Scientist: The target is a DUF5110 domain-containing protein from Prevotella: MDAYANLHIVVGKTIAVKGKASKAYFTIEPDEDDVYDKSYKVYNAHFNGVSVQYSTYAYADVLYLTINKEDYHINDYDGACDSHIKNLRHQYKKTKTGEILTLTCTKDIPLFSDNSNRRVILKKGSVLTFNVKK

The starting antibody Fv, numbered sequentially along each chain, is: VH: QVQLQQPGAELVKPGASVKLSCKASGYNISAFDIHWVKQRPGRGLEWIGRIFPYKEKAAYNEKFKSKATLTVDKPSSTAYMALSSLTSADSAVYYCARMPPPGVTRFTYWGQGTTLTVSS VL: QAVVTQESALTTSPGETVTLTCRSSTGAVTTRNYANWVQEKPDHLFTGLIGGNGNRIPGVPARFSGSLIGDKAALTITGGQTEDEAIYFCALRYKGLWVFGGGTKLTVL

In silico complex, binder last:
Amino acid sequence: MDAYANLHIVVGKTIAVKGKASKAYFTIEPDEDDVYDKSYKVYNAHFNGVSVQYSTYAYADVLYLTINKEDYHINDYDGACDSHIKNLRHQYKKTKTGEILTLTCTKDIPLFSDNSNRRVILKKGSVLTFNVKK
Amino acid sequence: QVQLQQPGAELVKPGASVKLSCKASGYNISAFDIHWVKQRPGRGLEWIGRIFPYKEKAAYNEKFKSKATLTVDKPSSTAYMALSSLTSADSAVYYCARMPPPGVTRFTYWGQGTTLTVSS
Amino acid sequence: QAVVTQESALTTSPGETVTLTCRSSTGAVTTRNYANWVQEKPDHLFTGLIGGNGNRIPGVPARFSGSLIGDKAALTITGGQTEDEAIYFCALRYKGLWVFGGGTKLTVL
Repeated sequence: MDAYANLHIVVGKTIAVKGKASKAYFTIEPDEDDVYDKSYKVYNAHFNGVSVQYSTYAYADVLYLTINKEDYHINDYDGACDSHIKNLRHQYKKTKTGEILTLTCTKDIPLFSDNSNRRVILKKGSVLTFNVKK
Repeated sequence: QVQLQQPGAELVKPGASVKLSCKASGYNISAFDIHWVKQRPGRGLEWIGRIFPYKEKAAYNEKFKSKATLTVDKPSSTAYMALSSLTSADSAVYYCARMPPPGVTRFTYWGQGTTLTVSS
Repeated sequence: QAVVTQESALTTSPGETVTLTCRSSTGAVTTRNYANWVQEKPDHLFTGLIGGNGNRIPGVPARFSGSLIGDKAALTITGGQTEDEAIYFCALRYKGLWVFGGGTKLTVL
């Protein structure tokens, strides 16, 4: 699998991640004991300074960024706050050799840390593409 | 910050049932499995089972299928383990833990445990 | 009926590197077993060290690392310290079910 990015990320200052991932892989995780209702997909990509994981985990799509060894995720953990996942458009396109998944930020998306009050902002217009070959 | 809060101790009589609580805060409880683990001195750790709160579906270690029932109350962000027909063998420390689904890069968090004492 | 086997006890010294292992009765440990490592200190103080995807839990010192070595999962403590004296458990996943090892008591002298 290949992955490509054009990301703008605010971490104090804005950093840009553009181009091909140095490592990218895709897994399908089975729901072996019927707990998750279905199998789910996990897309992984490593760029210079940023690692990305996108998961079709059973209850909702989930996006994670790892920056400076800290994980940031799209779901807000402050109780009843709505997920920002609705501002991450996902598009699937069949190709001759497989499938392309494109993720596009339609608005600025805050990403939250599990272990600190820090957050980062994934800027509107950021794009992440996963090219899955069969 | 992610926290799993468990009562420190529970004292119950043989033959009774108990419902141990695990209150999750700092995250959406629906997003991750809650696992339950039993610890007795000299017996190590035993995995009891897990529940996926979004679907309210549980999977169990065969040893515990007739002993334990896992549930969740999503509005209160609290997972529960009910233990039935208690005997002295059920006296142990019981932990809840949040674990990510396979393949997802997330952190595991443990509760501090509930000491269950079953005595006449 | 998978069985997960760990060394029952290991002894090391401050500053030394020690490796704890975690073996599966069903064959080689792979990334699909999602090996987890936890530390137990006195008074039943459990701390997660290494998550199932190899990630160090926040606040865990960099001297702790998880890997696959040969057919086993391994926890390596590089430059061990006296506070690392504890019991270390691994857990392996088998098609949605989890099995804990018996734990390794690490003594630091």

Colleague: All structures and binding effects here are computed, not measured.

Scientist: What happens with heavy-chain isoleucine in place of Phe32, phenylalanine in place of Tyr54, aspartate in place of Pro102 and leucine in place of Phe107?

Colleague: Predicted binding is weaker. Tyr54 and Phe107 rest against the target's Tyr59 and Asn115, Pro102's backbone hydrogen-bonds to its Tyr40, and Phe32 makes little contact. The variant has no reliable pose, so the cause is unclear.

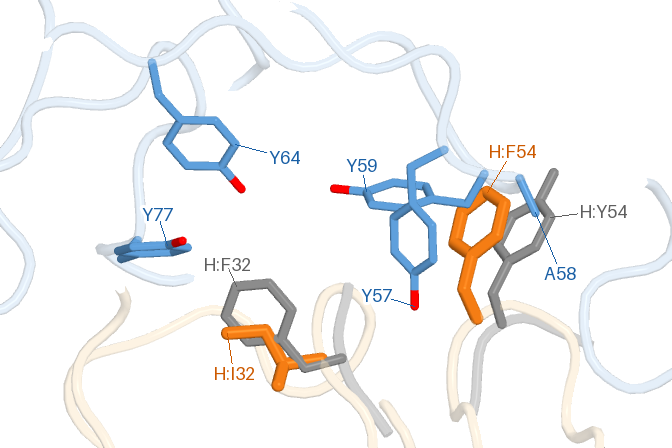
Heavy-chain Phe54 and Ile32 (orange) overlay the earlier pose's side chains (gray) near target Tyr57 and Tyr59 (blue). These views use one predicted model apiece and draw its polar contacts as dashes; the text goes by what most predictions agree on, which may be fewer bonds.

Scientist: And heavy-chain histidine in place of Phe52, phenylalanine in place of Val104 and arginine in place of Phe107, with light-chain arginine in place of Asn53?

Colleague: This is predicted to bind better, and all four carry forward. In CDR-H3, Val104 reaches only the target's Tyr64, whereas phenylalanine also covers Val42, Gln53, Ser55 and Val62. Light-chain Arg53, unlike asparagine, meets target Thr27 and forms a salt bridge with Glu29. These gains plausibly outweigh position 52's lost packing around target Tyr36 and Tyr57. Arg107 keeps the contact with target Asn115.

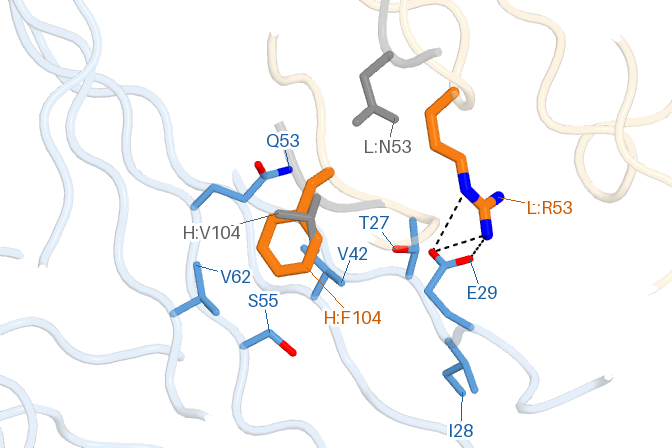
Heavy-chain Phe104 and light-chain Arg53 appear with target Glu29, Val42 and Val62.

Scientist: What about heavy-chain aspartate in place of both Tyr54 and Gly103?

Colleague: It underperforms the best design so far in silico, with no dependable pose. Tyr54's packing on target Tyr59 may be missed, and an acid at 103 could repel nearby target Glu29.

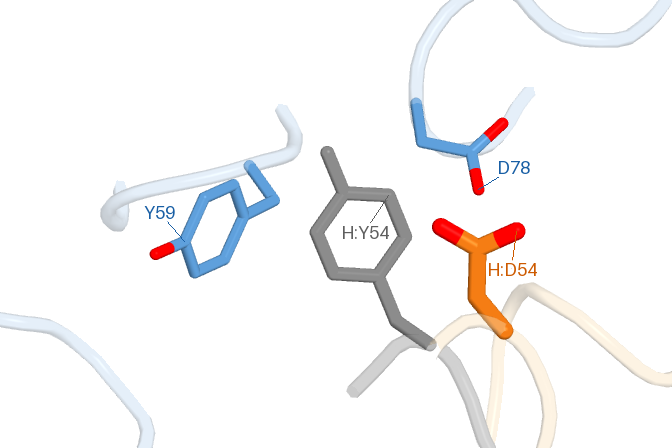
Heavy-chain Asp54 is overlaid on the earlier pose near target Tyr59 and Asp78.

Scientist: Suppose CDR-H1 takes leucine in place of both heavy-chain Ile29 and Ala31?

Colleague: That is predicted to be advantageous, and both stay. Position 29 has no steady contact either way, while 31 trades packing on target Tyr77 for a glancing touch on Ala60. Neighboring heavy-chain Phe32 gains target Tyr64, so the loop may settle differently.

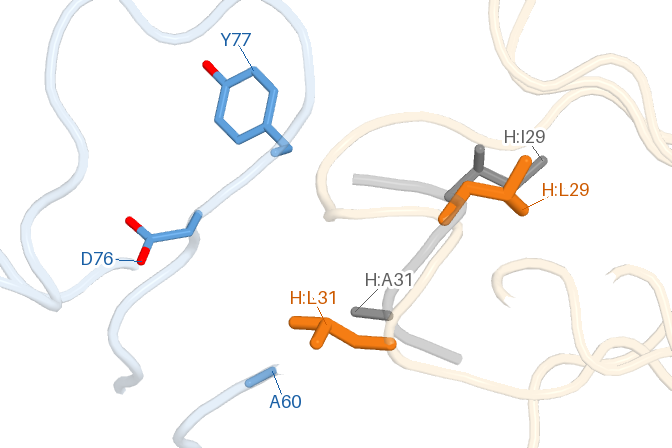
Heavy-chain Leu29 and Leu31 appear with target Ala60 and Tyr77.

Scientist: How about glutamate in place of heavy-chain Arg106 and asparagine in place of light-chain Arg53?

Colleague: Predicted binding is much weaker, and the pose becomes uncertain. The arginines form salt bridges with the target's Asp71 and Glu29, respectively. Removing both, and putting an acid near Asp71, probably suits this acidic surface poorly.

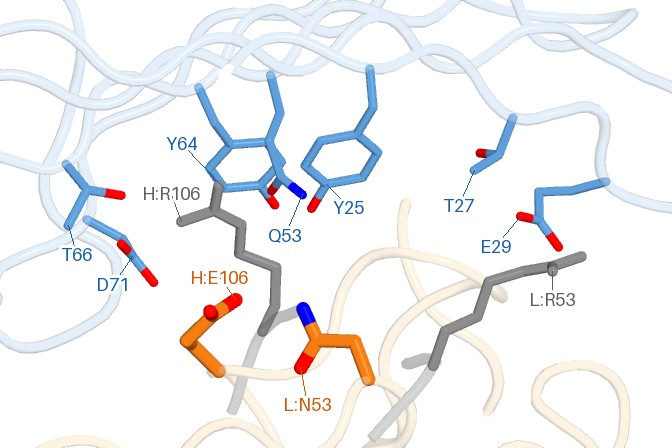
Heavy-chain Glu106 and light-chain Asn53 appear with target Asp71 and Glu29.

Scientist: What of heavy-chain leucine in place of Arg106 and serine in place of both Thr105 and Thr108, plus light-chain asparagine in place of Gly54?

Colleague: This set outperforms in silico and becomes the best design so far. Leu106 gives up arginine's salt bridge and hydrogen bonds but still packs against target Tyr64 and Asp71, so positive charge seems dispensable there. Ser105 keeps the backbone bond to target Gln53, while the other two positions lack steady contacts. Heavy-chain Gln1, Gly26 and Asn28 gain hydrogen bonds to target Ser113, His73 and Asp76, though no single edit can be credited.

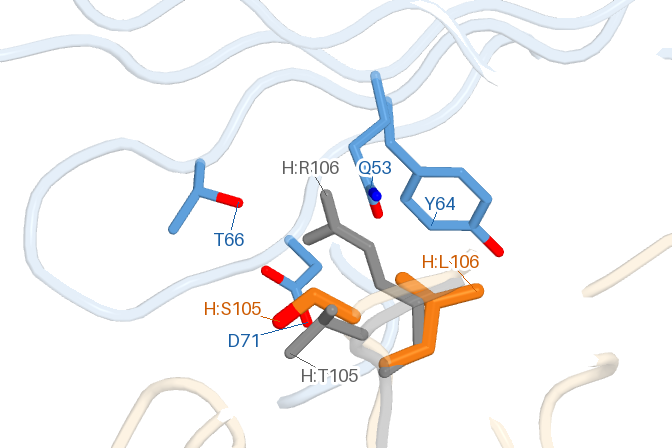
Heavy-chain Leu106 and Ser105 appear with target Gln53, Tyr64 and Asp71.

Scientist: Now take heavy-chain glycine in place of Asn28, threonine in place of Ser30, asparagine in place of His52 and isoleucine in place of Phe104.

Colleague: The design is predicted to bind far worse. Ile104 keeps target Val42 and gains Tyr64, but loses Ser55, Tyr57 and Val62, suggesting it is too small for the patch. Gly28 swaps a hydrogen bond to target Asp76 for one to Asn75. Thr30 loosens from target Tyr59, which Asn52 now contacts.

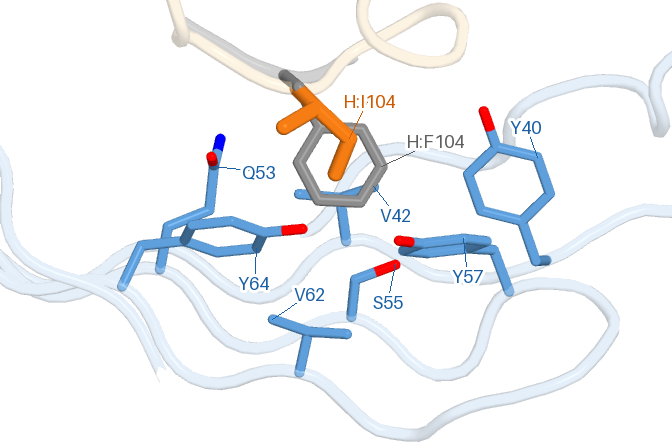
Heavy-chain Ile104 appears with target Val42, Tyr57, Val62 and Tyr64.

Scientist: And heavy-chain alanine in place of both Gly103 and Leu106?

Colleague: That is predicted to be highly damaging, with no trustworthy pose. Gly103's backbone bonds to target Gln53, where a methyl group may not fit, and alanine probably cannot match leucine's reach to target Tyr64.

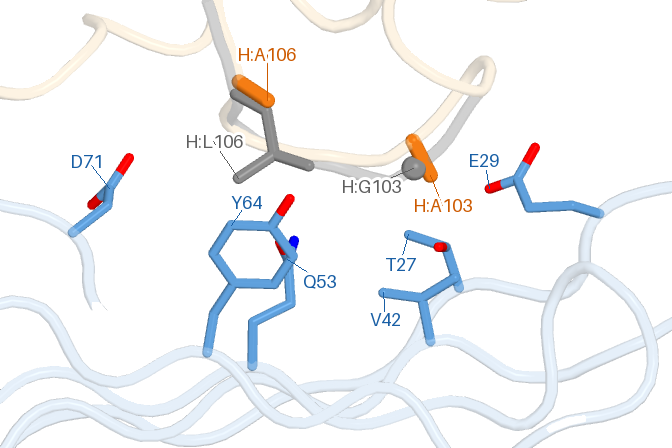
Heavy-chain Ala103 and Ala106 appear with target Gln53, Tyr64 and Asp71.

Scientist: What about heavy-chain glycine in place of Asn28, threonine in place of Ser30 and isoleucine in place of Phe104, with light-chain serine in place of Lys95?

Colleague: Predicted binding is far weaker. Ile104 again misses target Ser55, Tyr57 and Val62, Gly28 loses the bond to target Asp76, and Thr30 only grazes target Tyr59. Light-chain position 95 makes little contact either way. With His52 retained, the three repeated edits are the likelier suspects.

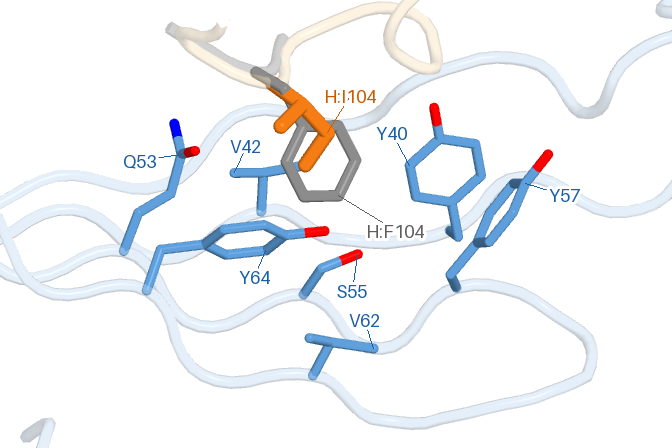
Heavy-chain Ile104 is shown beside target Val42, Ser55 and Tyr64.

Scientist: Consider heavy-chain phenylalanine in place of Gly26, lysine in place of Tyr27, leucine in place of Pro102 and proline in place of Tyr109.

Colleague: These are predicted to destabilize the complex greatly, leaving its geometry unresolved. Tyr27 contributes little contact, but Gly26 and Pro102 make backbone bonds to target His73 and Tyr40, and Tyr109 bonds to target Asp114 and Asn115. Exchanging glycines and prolines may distort those backbones.

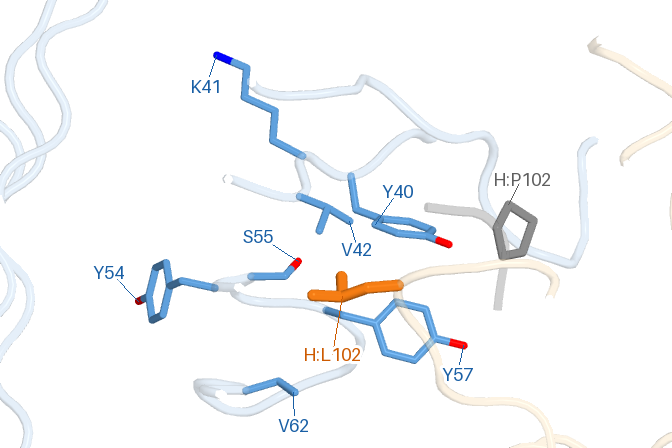
Heavy-chain Leu102 is overlaid on the earlier pose near target Tyr40 and Val42.

Scientist: How does the heavy chain fare with threonine in place of Ser30, tyrosine in place of Phe32, asparagine in place of His52 and isoleucine in place of Phe104?

Colleague: It underperforms badly in silico, without a reliable pose. Phe32 lies against target Tyr57 and Tyr64, where a hydroxyl might intrude. Asn28 is intact this time, which points toward Thr30 or Ile104, but those two always come together.

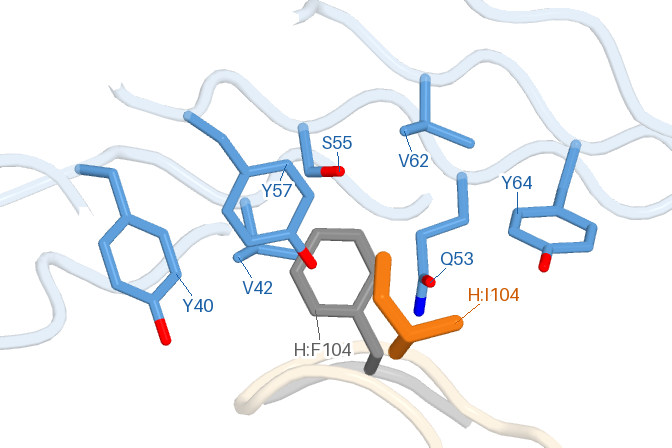
Heavy-chain Ile104 appears with target Tyr57, Val62 and Tyr64.

Scientist: And heavy-chain aspartate in place of both Tyr27 and Gly103, with lysine in place of both Pro102 and Phe104?

Colleague: It is predicted to bind much worse, and its placement is uncertain. Three consecutive charges enter a loop that packs on target Val42 and Val62 and bonds to Tyr40 and Gln53. Burying them is probably costly.

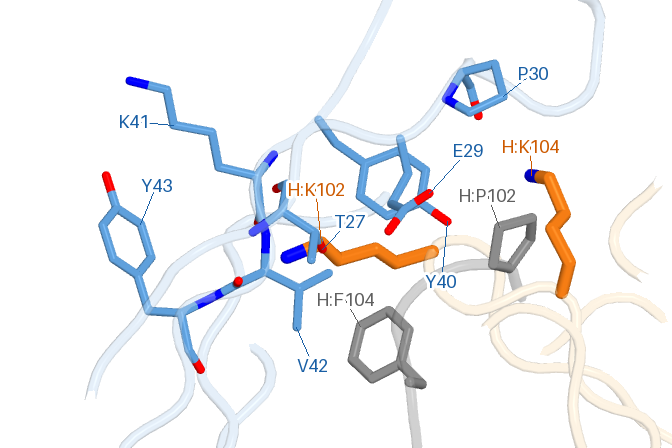
Heavy-chain Lys102 and Lys104 are overlaid on the earlier pose near target Glu29, Tyr40 and Val42.

Scientist: What about heavy-chain serine in place of both Asn28 and Leu31 and methionine in place of Leu106, with light-chain asparagine in place of Arg53?

Colleague: The combination is predicted to be very damaging. Ser28 loses the hydrogen bond to target Asp76, Ser31 loses leucine's current packing on target Tyr59, and Met106 keeps target Tyr64 but not Asp71. Light-chain Asn53 gives up the salt bridge to target Glu29. The losses may add up.

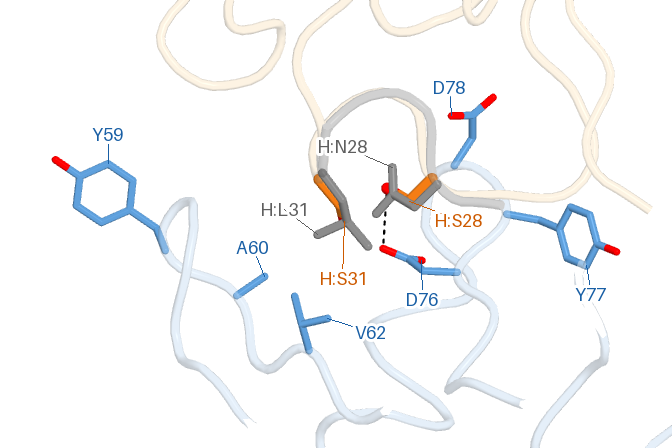
Heavy-chain Ser28 and Ser31 appear with target Tyr59 and Asp76.

Scientist: And valine in place of light-chain Ala35?

Colleague: It is predicted to stabilize the complex, and is kept. Neither residue steadily touches the target, so the effect is presumably indirect. Adjacent light-chain Tyr34 gains packing on target Glu29, while heavy-chain Asn28 loses its bond to target Asp76.

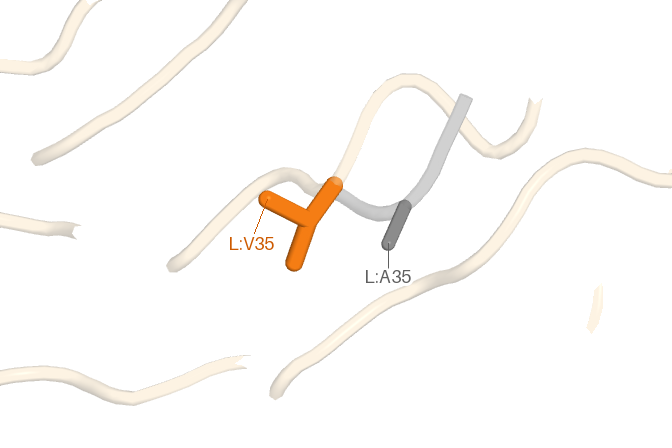
Light-chain Val35 is shown with no target residue close enough to draw.

Scientist: Which design is best overall?

Colleague: That one, which is predicted to bind far better than the start: VH: QVQLQQPGAELVKPGASVKLSCKASGYNLSLFDIHWVKQRPGRGLEWIGRIHPYKEKAAYNEKFKSKATLTVDKPSSTAYMALSSLTSADSAVYYCARMPPPGFSLRSYWGQGTTLTVSS VL: QAVVTQESALTTSPGETVTLTCRSSTGAVTTRNYVNWVQEKPDHLFTGLIGGRNNRIPGVPARFSGSLIGDKAALTITGGQTEDEAIYFCALRYKGLWVFGGGTKLTVL

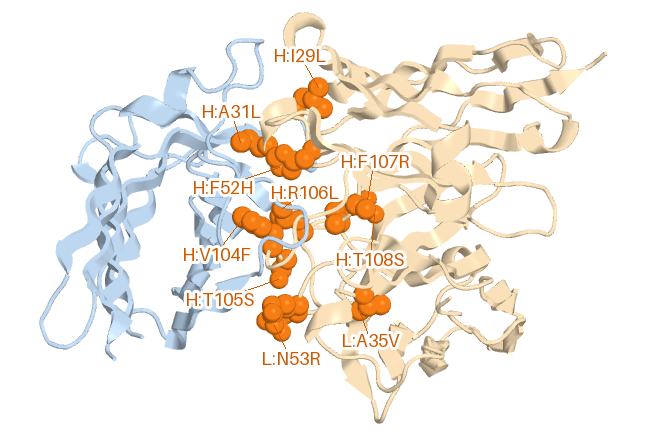
The final complex shows the target in pale blue, the binder in pale orange and changed side chains as orange spheres.

Scientist: So what does this target want?

Colleague: The predictions favor hydrophobic packing ringed by positive charge, though most evidence comes from grouped edits. On the heavy chain, they favor phenylalanine at 104 over target Val42, Tyr57 and Val62, Leu31 against Val62, and Phe32 and Leu106 against Tyr64. Pro102, Gly103 and Ser105 shape a loop whose backbone bonds to target Tyr40 and Gln53, while Tyr54 covers target Tyr59.

Around that core, light-chain Arg32 and Arg53 pair with target Glu29, and light-chain Arg93 with Glu32 and Asp33. Heavy-chain Arg50, Lys55, Lys57 and Arg98 meet target Asp33, Asp37, Asp34 and Asp114, respectively. The predictions argue against charges at heavy-chain 102 to 104, an acid at 106, shrinking 104 or 106, and giving up light-chain Arg53.